Scientist: The target is a carboxymuconolactone decarboxylase-like domain-containing protein from Pseudomonadota: MTYLNPPDASTLDEVKDELAFVAMAMGFEANSMKIMAHRPGILRGFLGLMAPVIGPDAVLDAGLRQMVAHIASAAAGCRYCQAHTAHGADHAGVSRDKIEALWTYADSPLFSDAERAALHLAQAAGSVPNQTEASHFEAVKAHFSEPEIVEIVAVISAFGFLNRWNDTFATSLEDSPLAFAEASLSSAGWTAGKHG

The starting binder is a nanobody: QVQLQESGGGLVQAGGSLRLSCAASGSSSSIWFMGWYRQAPGKQRELVAHSSYDGITNYADSVKGRFTISRDNAKNTVYLQMNSLKPEDTAVYYCNAITYTPRGTLEHYWGQGTQVTVSS

Modelled complex:
Amino acid sequence: MTYLNPPDASTLDEVKDELAFVAMAMGFEANSMKIMAHRPGILRGFLGLMAPVIGPDAVLDAGLRQMVAHIASAAAGCRYCQAHTAHGADHAGVSRDKIEALWTYADSPLFSDAERAALHLAQAAGSVPNQTEASHFEAVKAHFSEPEIVEIVAVISAFGFLNRWNDTFATSLEDSPLAFAEASLSSAGWTAGKHG
Amino acid sequence: QVQLQESGGGLVQAGGSLRLSCAASGSSSSIWFMGWYRQAPGKQRELVAHSSYDGITNYADSVKGRFTISRDNAKNTVYLQMNSLKPEDTAVYYCNAITYTPRGTLEHYWGQGTQVTVSS
């Protein structure tokens, strides 16, 4: 149960275009954005950051982007963002087998060396305290361009904001990502926790 | 700025088909969605269909199963295949593009519209 109610209908109406944009992009209305809508300027600023990270101009592979976000969110302990990013990875065409193996990416043959390097960076960067070292960047530089590396870190950072946001408010999981996470992540130990 | 040019409208008998196309030109980077809205006389403009840059489609209930949207990102062009047309589909059809600019603003761009008239 979310610790703060979304704003009243008149406030939601002020940002209806932004909320509709998110719903069109995700396939469902995001509860995190409804809470953020109490402050329209914060919502608009966050979308202004997030849009170039995940939008049509992004250069990082969309499936890898979602897996990076998932591993960073797992390292940070955010069960809400784990569900959303697993759901997003499926949407981006990542196979169910790969999504189910994400938490064992280091040893699974389903992941390429490039993917392992990015996910290793994501795990280190999402950890508290931060565990990144120069060797993580040596590994990603072997596989990715500088713009792609910037996007990897931008995704991790944007989800760092969302991890803290959603864990602080105990944002309720939406039906679609909840159902997907129950089906695809529960065997690896995922639960909705306070987001259920 | 994004400029949109529709084509393919016209007069068709009920049960017939039409294909609309819309080409985007100008500063077309960061186009998240392209799609179609329609407006019948005396009514509000309503969504018909939209397609995201990565292939997610959405349709109004009234056209689901009869209309198909497709998008060619290389040409910045969206198409609407309209089958089994009904007199109720008579309207001006507007192409729409939705961008999220580097300035962080959500913007809608509209074509001038193309008339579709379905006779009984």

Numbering runs sequentially along each chain. How does the binder sit?

Colleague: Nothing here has been made or tested; structures and binding effects are all predictions. The binder's Trp32, Phe33, Tyr100 and Leu106 gather around target Phe21, and its His50 lies against target Met24. Binder Tyr53 and Ser30 reach the target loop from Gly55 to Asp57, while binder Ile56 meets target His91. Each candidate is compared with the reference, the best design so far.

Scientist: Could S29D cost the binder some grip?

Colleague: No, the predicted grip stays as before. Binder Ser29, in CDR1, only grazes target Asp57, and aspartate finds no lasting partner.

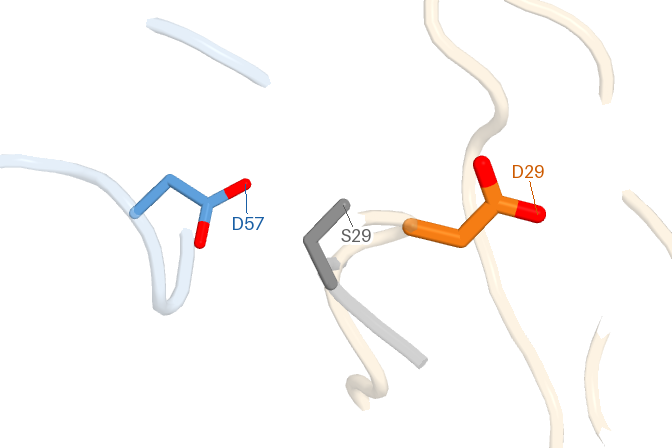
S29D beside target Asp57, with the old side chain gray, the new one orange and the target blue. These views use one predicted model apiece and draw its polar contacts as dashes; the discussion ignores those that don't recur across predictions.

Scientist: Is F33G favourable or unfavourable?

Colleague: Neither; it looks neutral in the prediction. This CDR1 ring lies against target Phe21, Met24 and Ala25, whereas glycine just brushes Met24. Binder Trp32 gains contact with Met24, and binder Tyr53 a hydrogen bond to the target's Gly55 backbone, which may compensate.

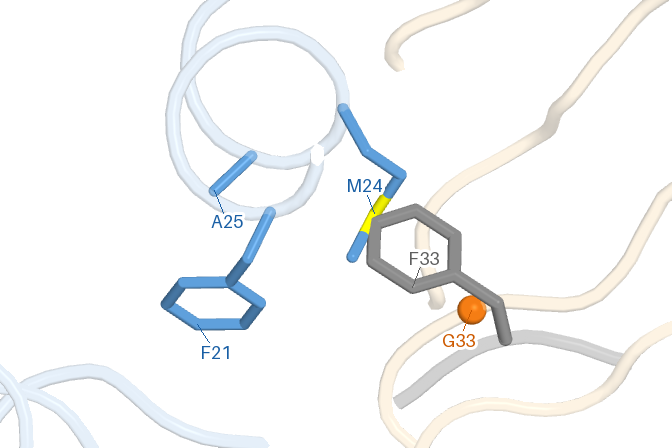
F33G with target Phe21, Met24 and Ala25.

Scientist: If the binder carried Y53V, would binding get stronger?

Colleague: No, it is predicted to weaken. In CDR2, Tyr53 covers target Gly55 and Pro56 and hydrogen-bonds to the backbone of target Ile54. Valine keeps only Pro56, probably being too short to cover the loop.

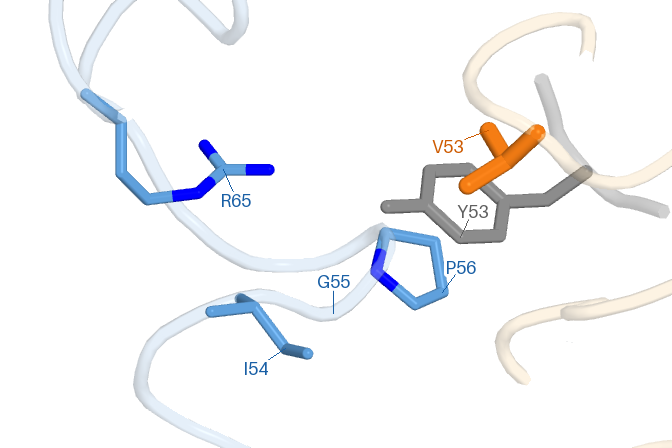
Y53V with target Ile54, Gly55, Pro56 and Arg65.

Scientist: Is L106F predicted to strengthen or weaken binding?

Colleague: Neither; predicted binding stays about the same. This CDR3 leucine rests against target Asp17 and Phe21. Phenylalanine also reaches Glu18, with no evident benefit.

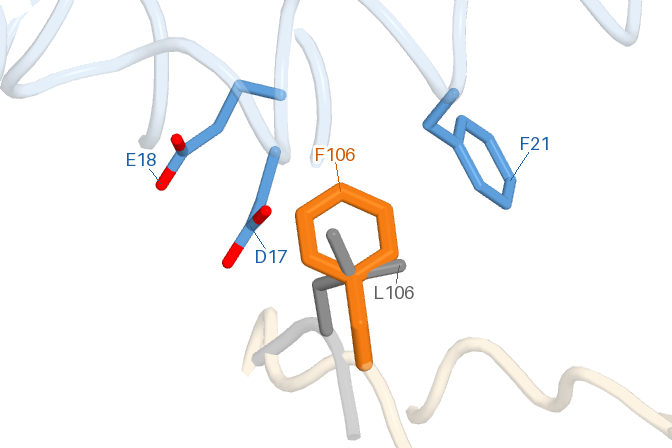
L106F with target Asp17, Glu18 and Phe21.

Scientist: If we swap in S29L, does the binder hold on any differently?

Colleague: Not really, as modelled. The faint touch on target Asp57 goes, and leucine finds nothing to settle against.

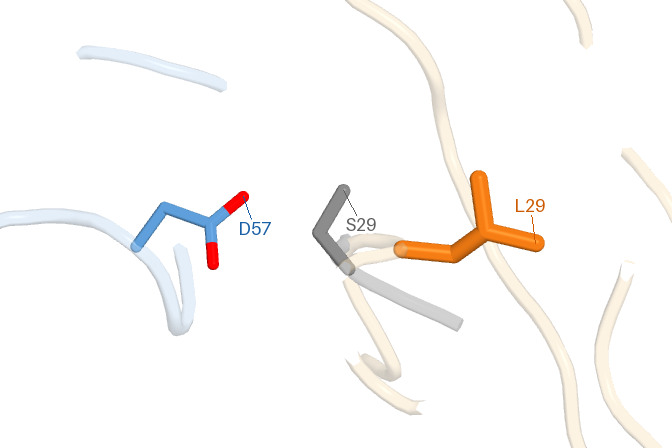
S29L near target Asp57.

Scientist: Could F33A together with G104L loosen the grip?

Colleague: Yes, the predicted grip loosens. Alanine keeps target Met24, which binder Trp32 now also meets, but loses Phe21 and Ala25. Position 104, in CDR3, skims target Gly48 before and after. Neither edit can be singled out, especially as glycine at 33 is tolerated.

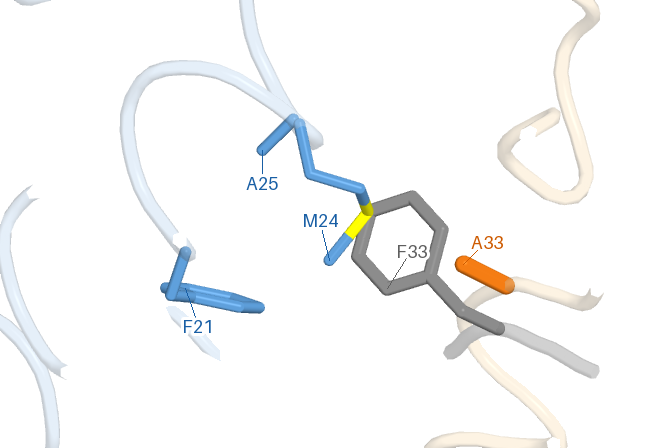
F33A with target Phe21, Met24 and Ala25.

Scientist: Would you call S29G favourable or unfavourable?

Colleague: Neither; it is predicted to be neutral. Removing the side chain gives up only that glancing contact with target Asp57.

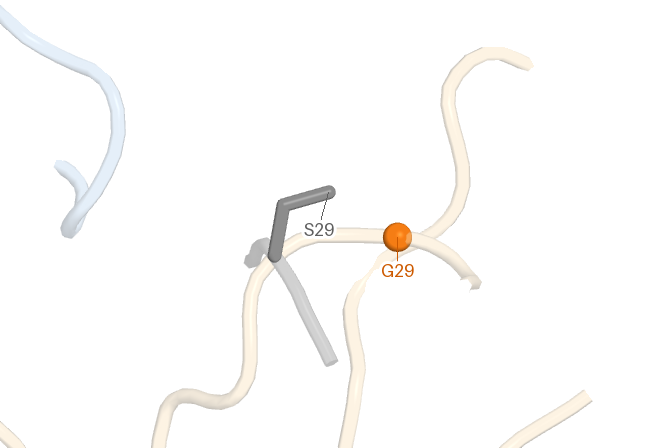
S29G, with the old binder laid onto the new pose and no target residue near enough to draw.

Scientist: Would the binder bind more strongly with F33I?

Colleague: Yes, predicted binding gets stronger, and this candidate becomes the reference. Isoleucine keeps target Phe21 and Met24 but gives up Ala25. A compact, branched hydrophobe may fit this nonpolar helix face better than a ring, though the contacts alone don't explain the gain.

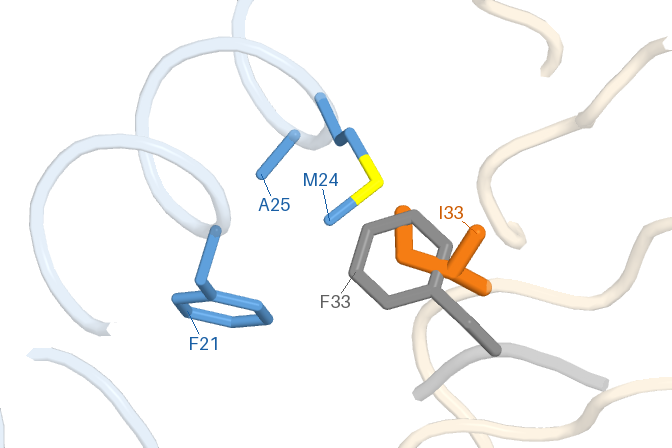
F33I with target Phe21, Met24 and Ala25.

Scientist: Does G104N strengthen or weaken predicted binding?

Colleague: Neither; it stays about level. In this reference, binder Gly104 grazes target Arg44, while asparagine has no stable contact. Binder Ser29 gains a hydrogen bond to target Asp57, and binder Ile33 reaches target Ala25, without changing the outcome.

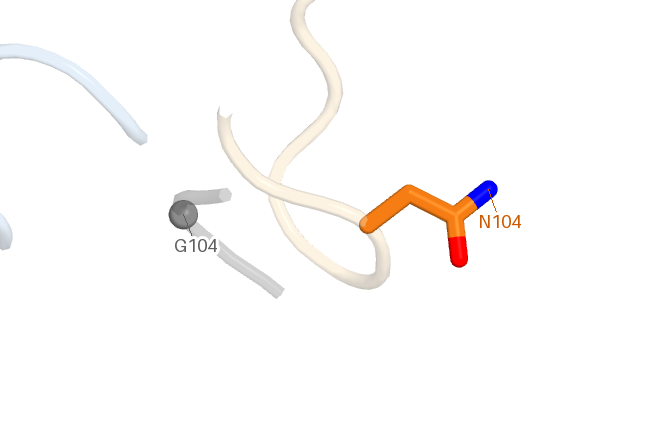
G104N, with the old binder laid onto the new pose and no target residue near enough to draw.

Scientist: With S52I and Y100F swapped in, does the hold change?

Colleague: Yes, the predicted hold is far weaker. Position 52, in CDR2, still only brushes target Met24 and Ala25, and the CDR3 ring at 100 keeps target Phe21, Leu47 and Ala51. The losses fall elsewhere: binder Trp32 leaves target Ala25, binder Ile56 leaves target Met26, and binder Tyr53 loses the reference's hydrogen bond to target Arg65. The binder may sit differently, but neither edit is isolated as the cause.

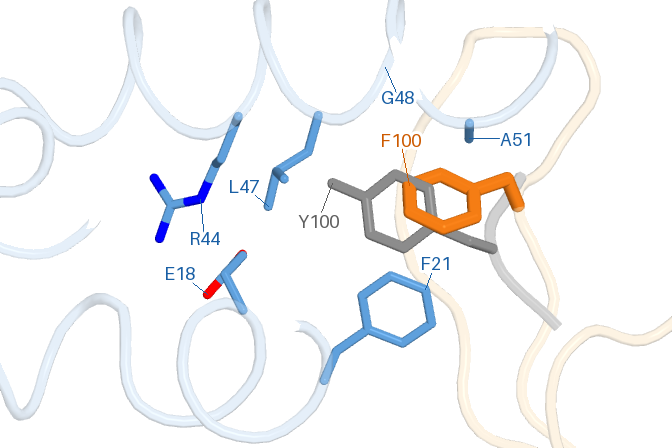
Y100F with target Glu18, Phe21, Arg44, Leu47, Gly48 and Ala51.

Scientist: Might D54L cost some grip?

Colleague: No, the modelled grip is much as before. Binder Asp54, in CDR2, skims target Ala25 and His91, while leucine settles against target Ala92. Binder Ile33 gains Ala25, but binder Ser30 loses a hydrogen bond to target Asp57, so the changes may cancel.

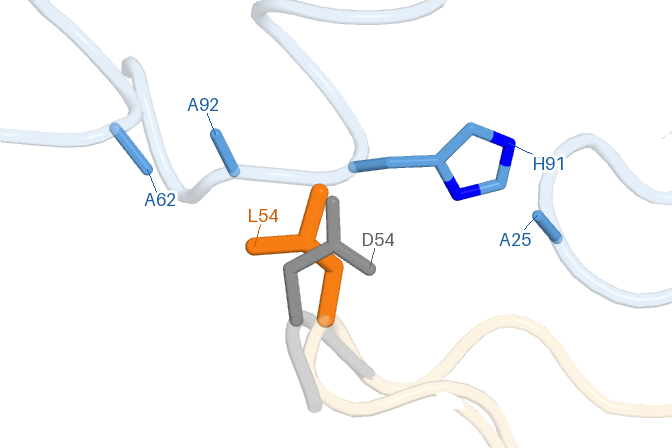
D54L with target Ala25, Ala62, His91 and Ala92.

Scientist: Is S29A favourable or unfavourable?

Colleague: Neither, by prediction. Alanine drops serine's marginal contact with target Asp57. Like the other replacements here, it suggests this position contributes little.

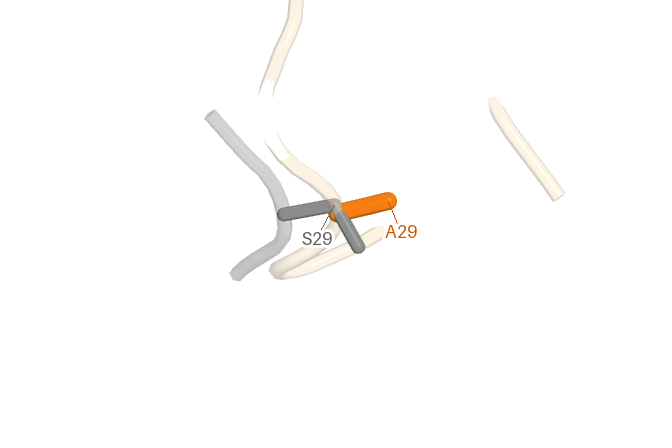
S29A, with no target residue near enough to draw.

Scientist: If the binder carried Y53F, would it bind more strongly?

Colleague: No, predicted binding stays about the same. Without the hydroxyl, the hydrogen bonds to target Arg65 and the target's Ile54 backbone vanish, yet the ring still covers Gly55 and Pro56. The ring therefore seems to matter more than those bonds.

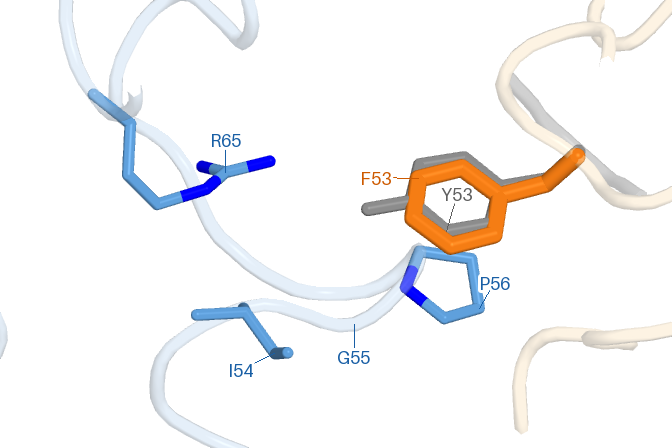
Y53F with target Ile54, Gly55, Pro56 and Arg65.

Scientist: Is Y53R predicted to strengthen or weaken binding?

Colleague: To weaken it greatly. Arginine touches only target Pro56, losing Gly55 and the hydrogen bonds, and binder Trp32 slips off target Ala25. A flexible chain probably replaces the ring poorly, and its positive charge may be unwelcome near target Arg65.

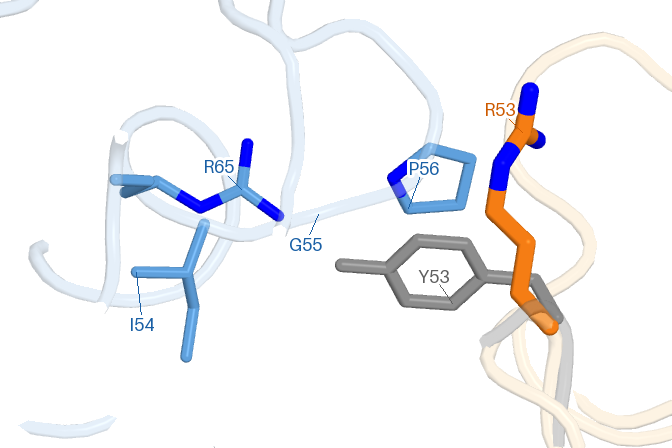
Y53R with target Ile54, Gly55, Pro56 and Arg65.

Scientist: If we swap in S30G and I56V, does the binder hold on differently?

Colleague: Yes, it is predicted to hold on better, and the pair enters the reference. Binder Gly30 gives up serine's contact with target Pro56 and its side-chain hydrogen bond to Asp57, but keeps the backbone bond. Binder Val56 retains target Met26 and His91 and adds Ala25. Binder Tyr53 also gains a hydrogen bond to the target's Gly55 backbone. Smaller residues may let the loops sit closer, though the credit can't be divided.

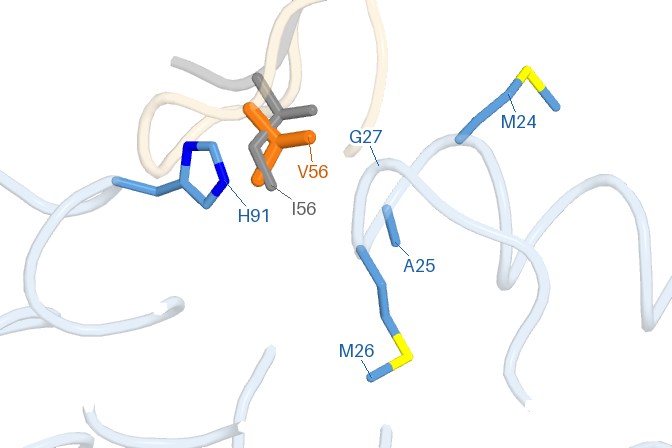
I56V with target Met24, Ala25, Met26, Gly27 and His91.

Scientist: Could N58G cost the binder some grip?

Colleague: No, the predicted grip tightens, making this candidate the reference. Neither residue at this CDR2 position has a lasting target contact, and binder Val56 loses target Met26, so the contacts don't explain it. Glycine's backbone freedom may help indirectly.

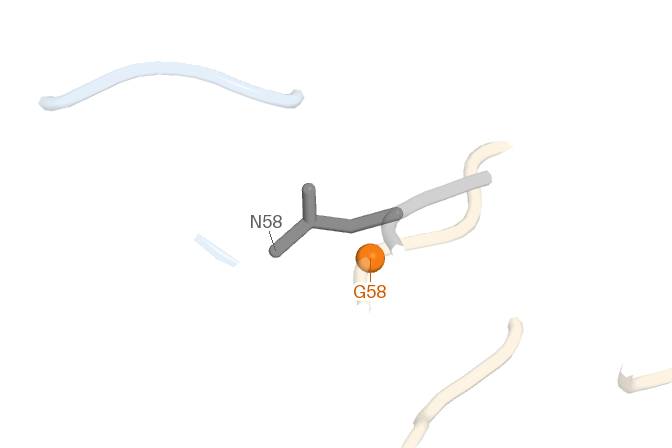
N58G, with no target residue near enough to draw.

Scientist: Is Y53G favourable or unfavourable?

Colleague: Strongly unfavourable, as predicted. The packing against target Gly55 and Pro56 disappears, along with the hydrogen bonds to Ile54, Gly55 and Arg65. Binder Val56 regains target Met26, which evidently cannot make up for the missing ring.

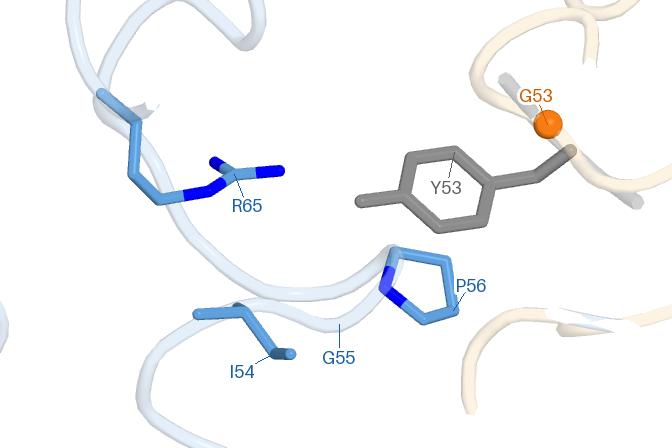
Y53G with target Ile54, Gly55, Pro56 and Arg65.

Scientist: Which design comes out best overall?

Colleague: The one carrying S30G, F33I, I56V and N58G. It is predicted to bind far better than the start, and its interface is modelled with confidence.

Its sequence is: QVQLQESGGGLVQAGGSLRLSCAASGSSSGIWIMGWYRQAPGKQRELVAHSSYDGVTGYADSVKGRFTISRDNAKNTVYLQMNSLKPEDTAVYYCNAITYTPRGTLEHYWGQGTQVTVSS

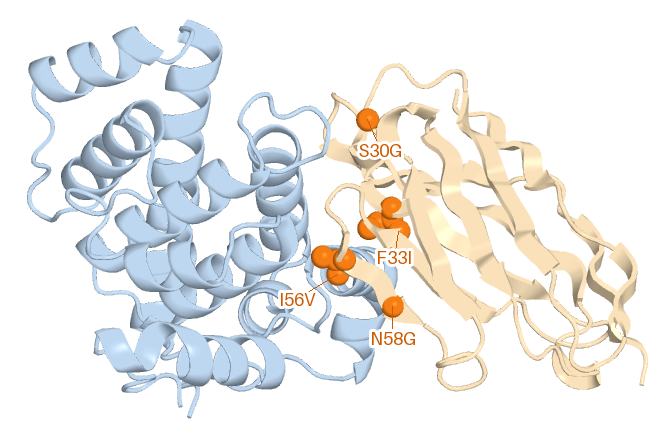
The final complex, with the target pale blue, the binder pale orange and the changed side chains as orange spheres.

Scientist: So what does this target want from a binder?

Colleague: The predictions favor hydrophobic cover around target Phe21, supplied by binder Trp32, Ile33, Ile98, Tyr100 and Leu106, with binder His50 against target Met24. Isoleucine does best of the residues tried at 33, and 106 accepts leucine or phenylalanine. Trp32 and Tyr100 also reach the target helix bearing Ala51, though neither is changed on its own.

They also favor an aromatic ring at binder position 53 over target Gly55 and Pro56, with the hydroxyl optional. Glycine at 30, bonding through its backbone to target Asp57, does well paired with valine at 56, as does glycine at 58. The edits at 29 and 54 offer little.

Avoid small, branched or positively charged residues at 53, and the pairings S52I with Y100F and F33A with G104L. An added contact alone is no promise of better predicted binding.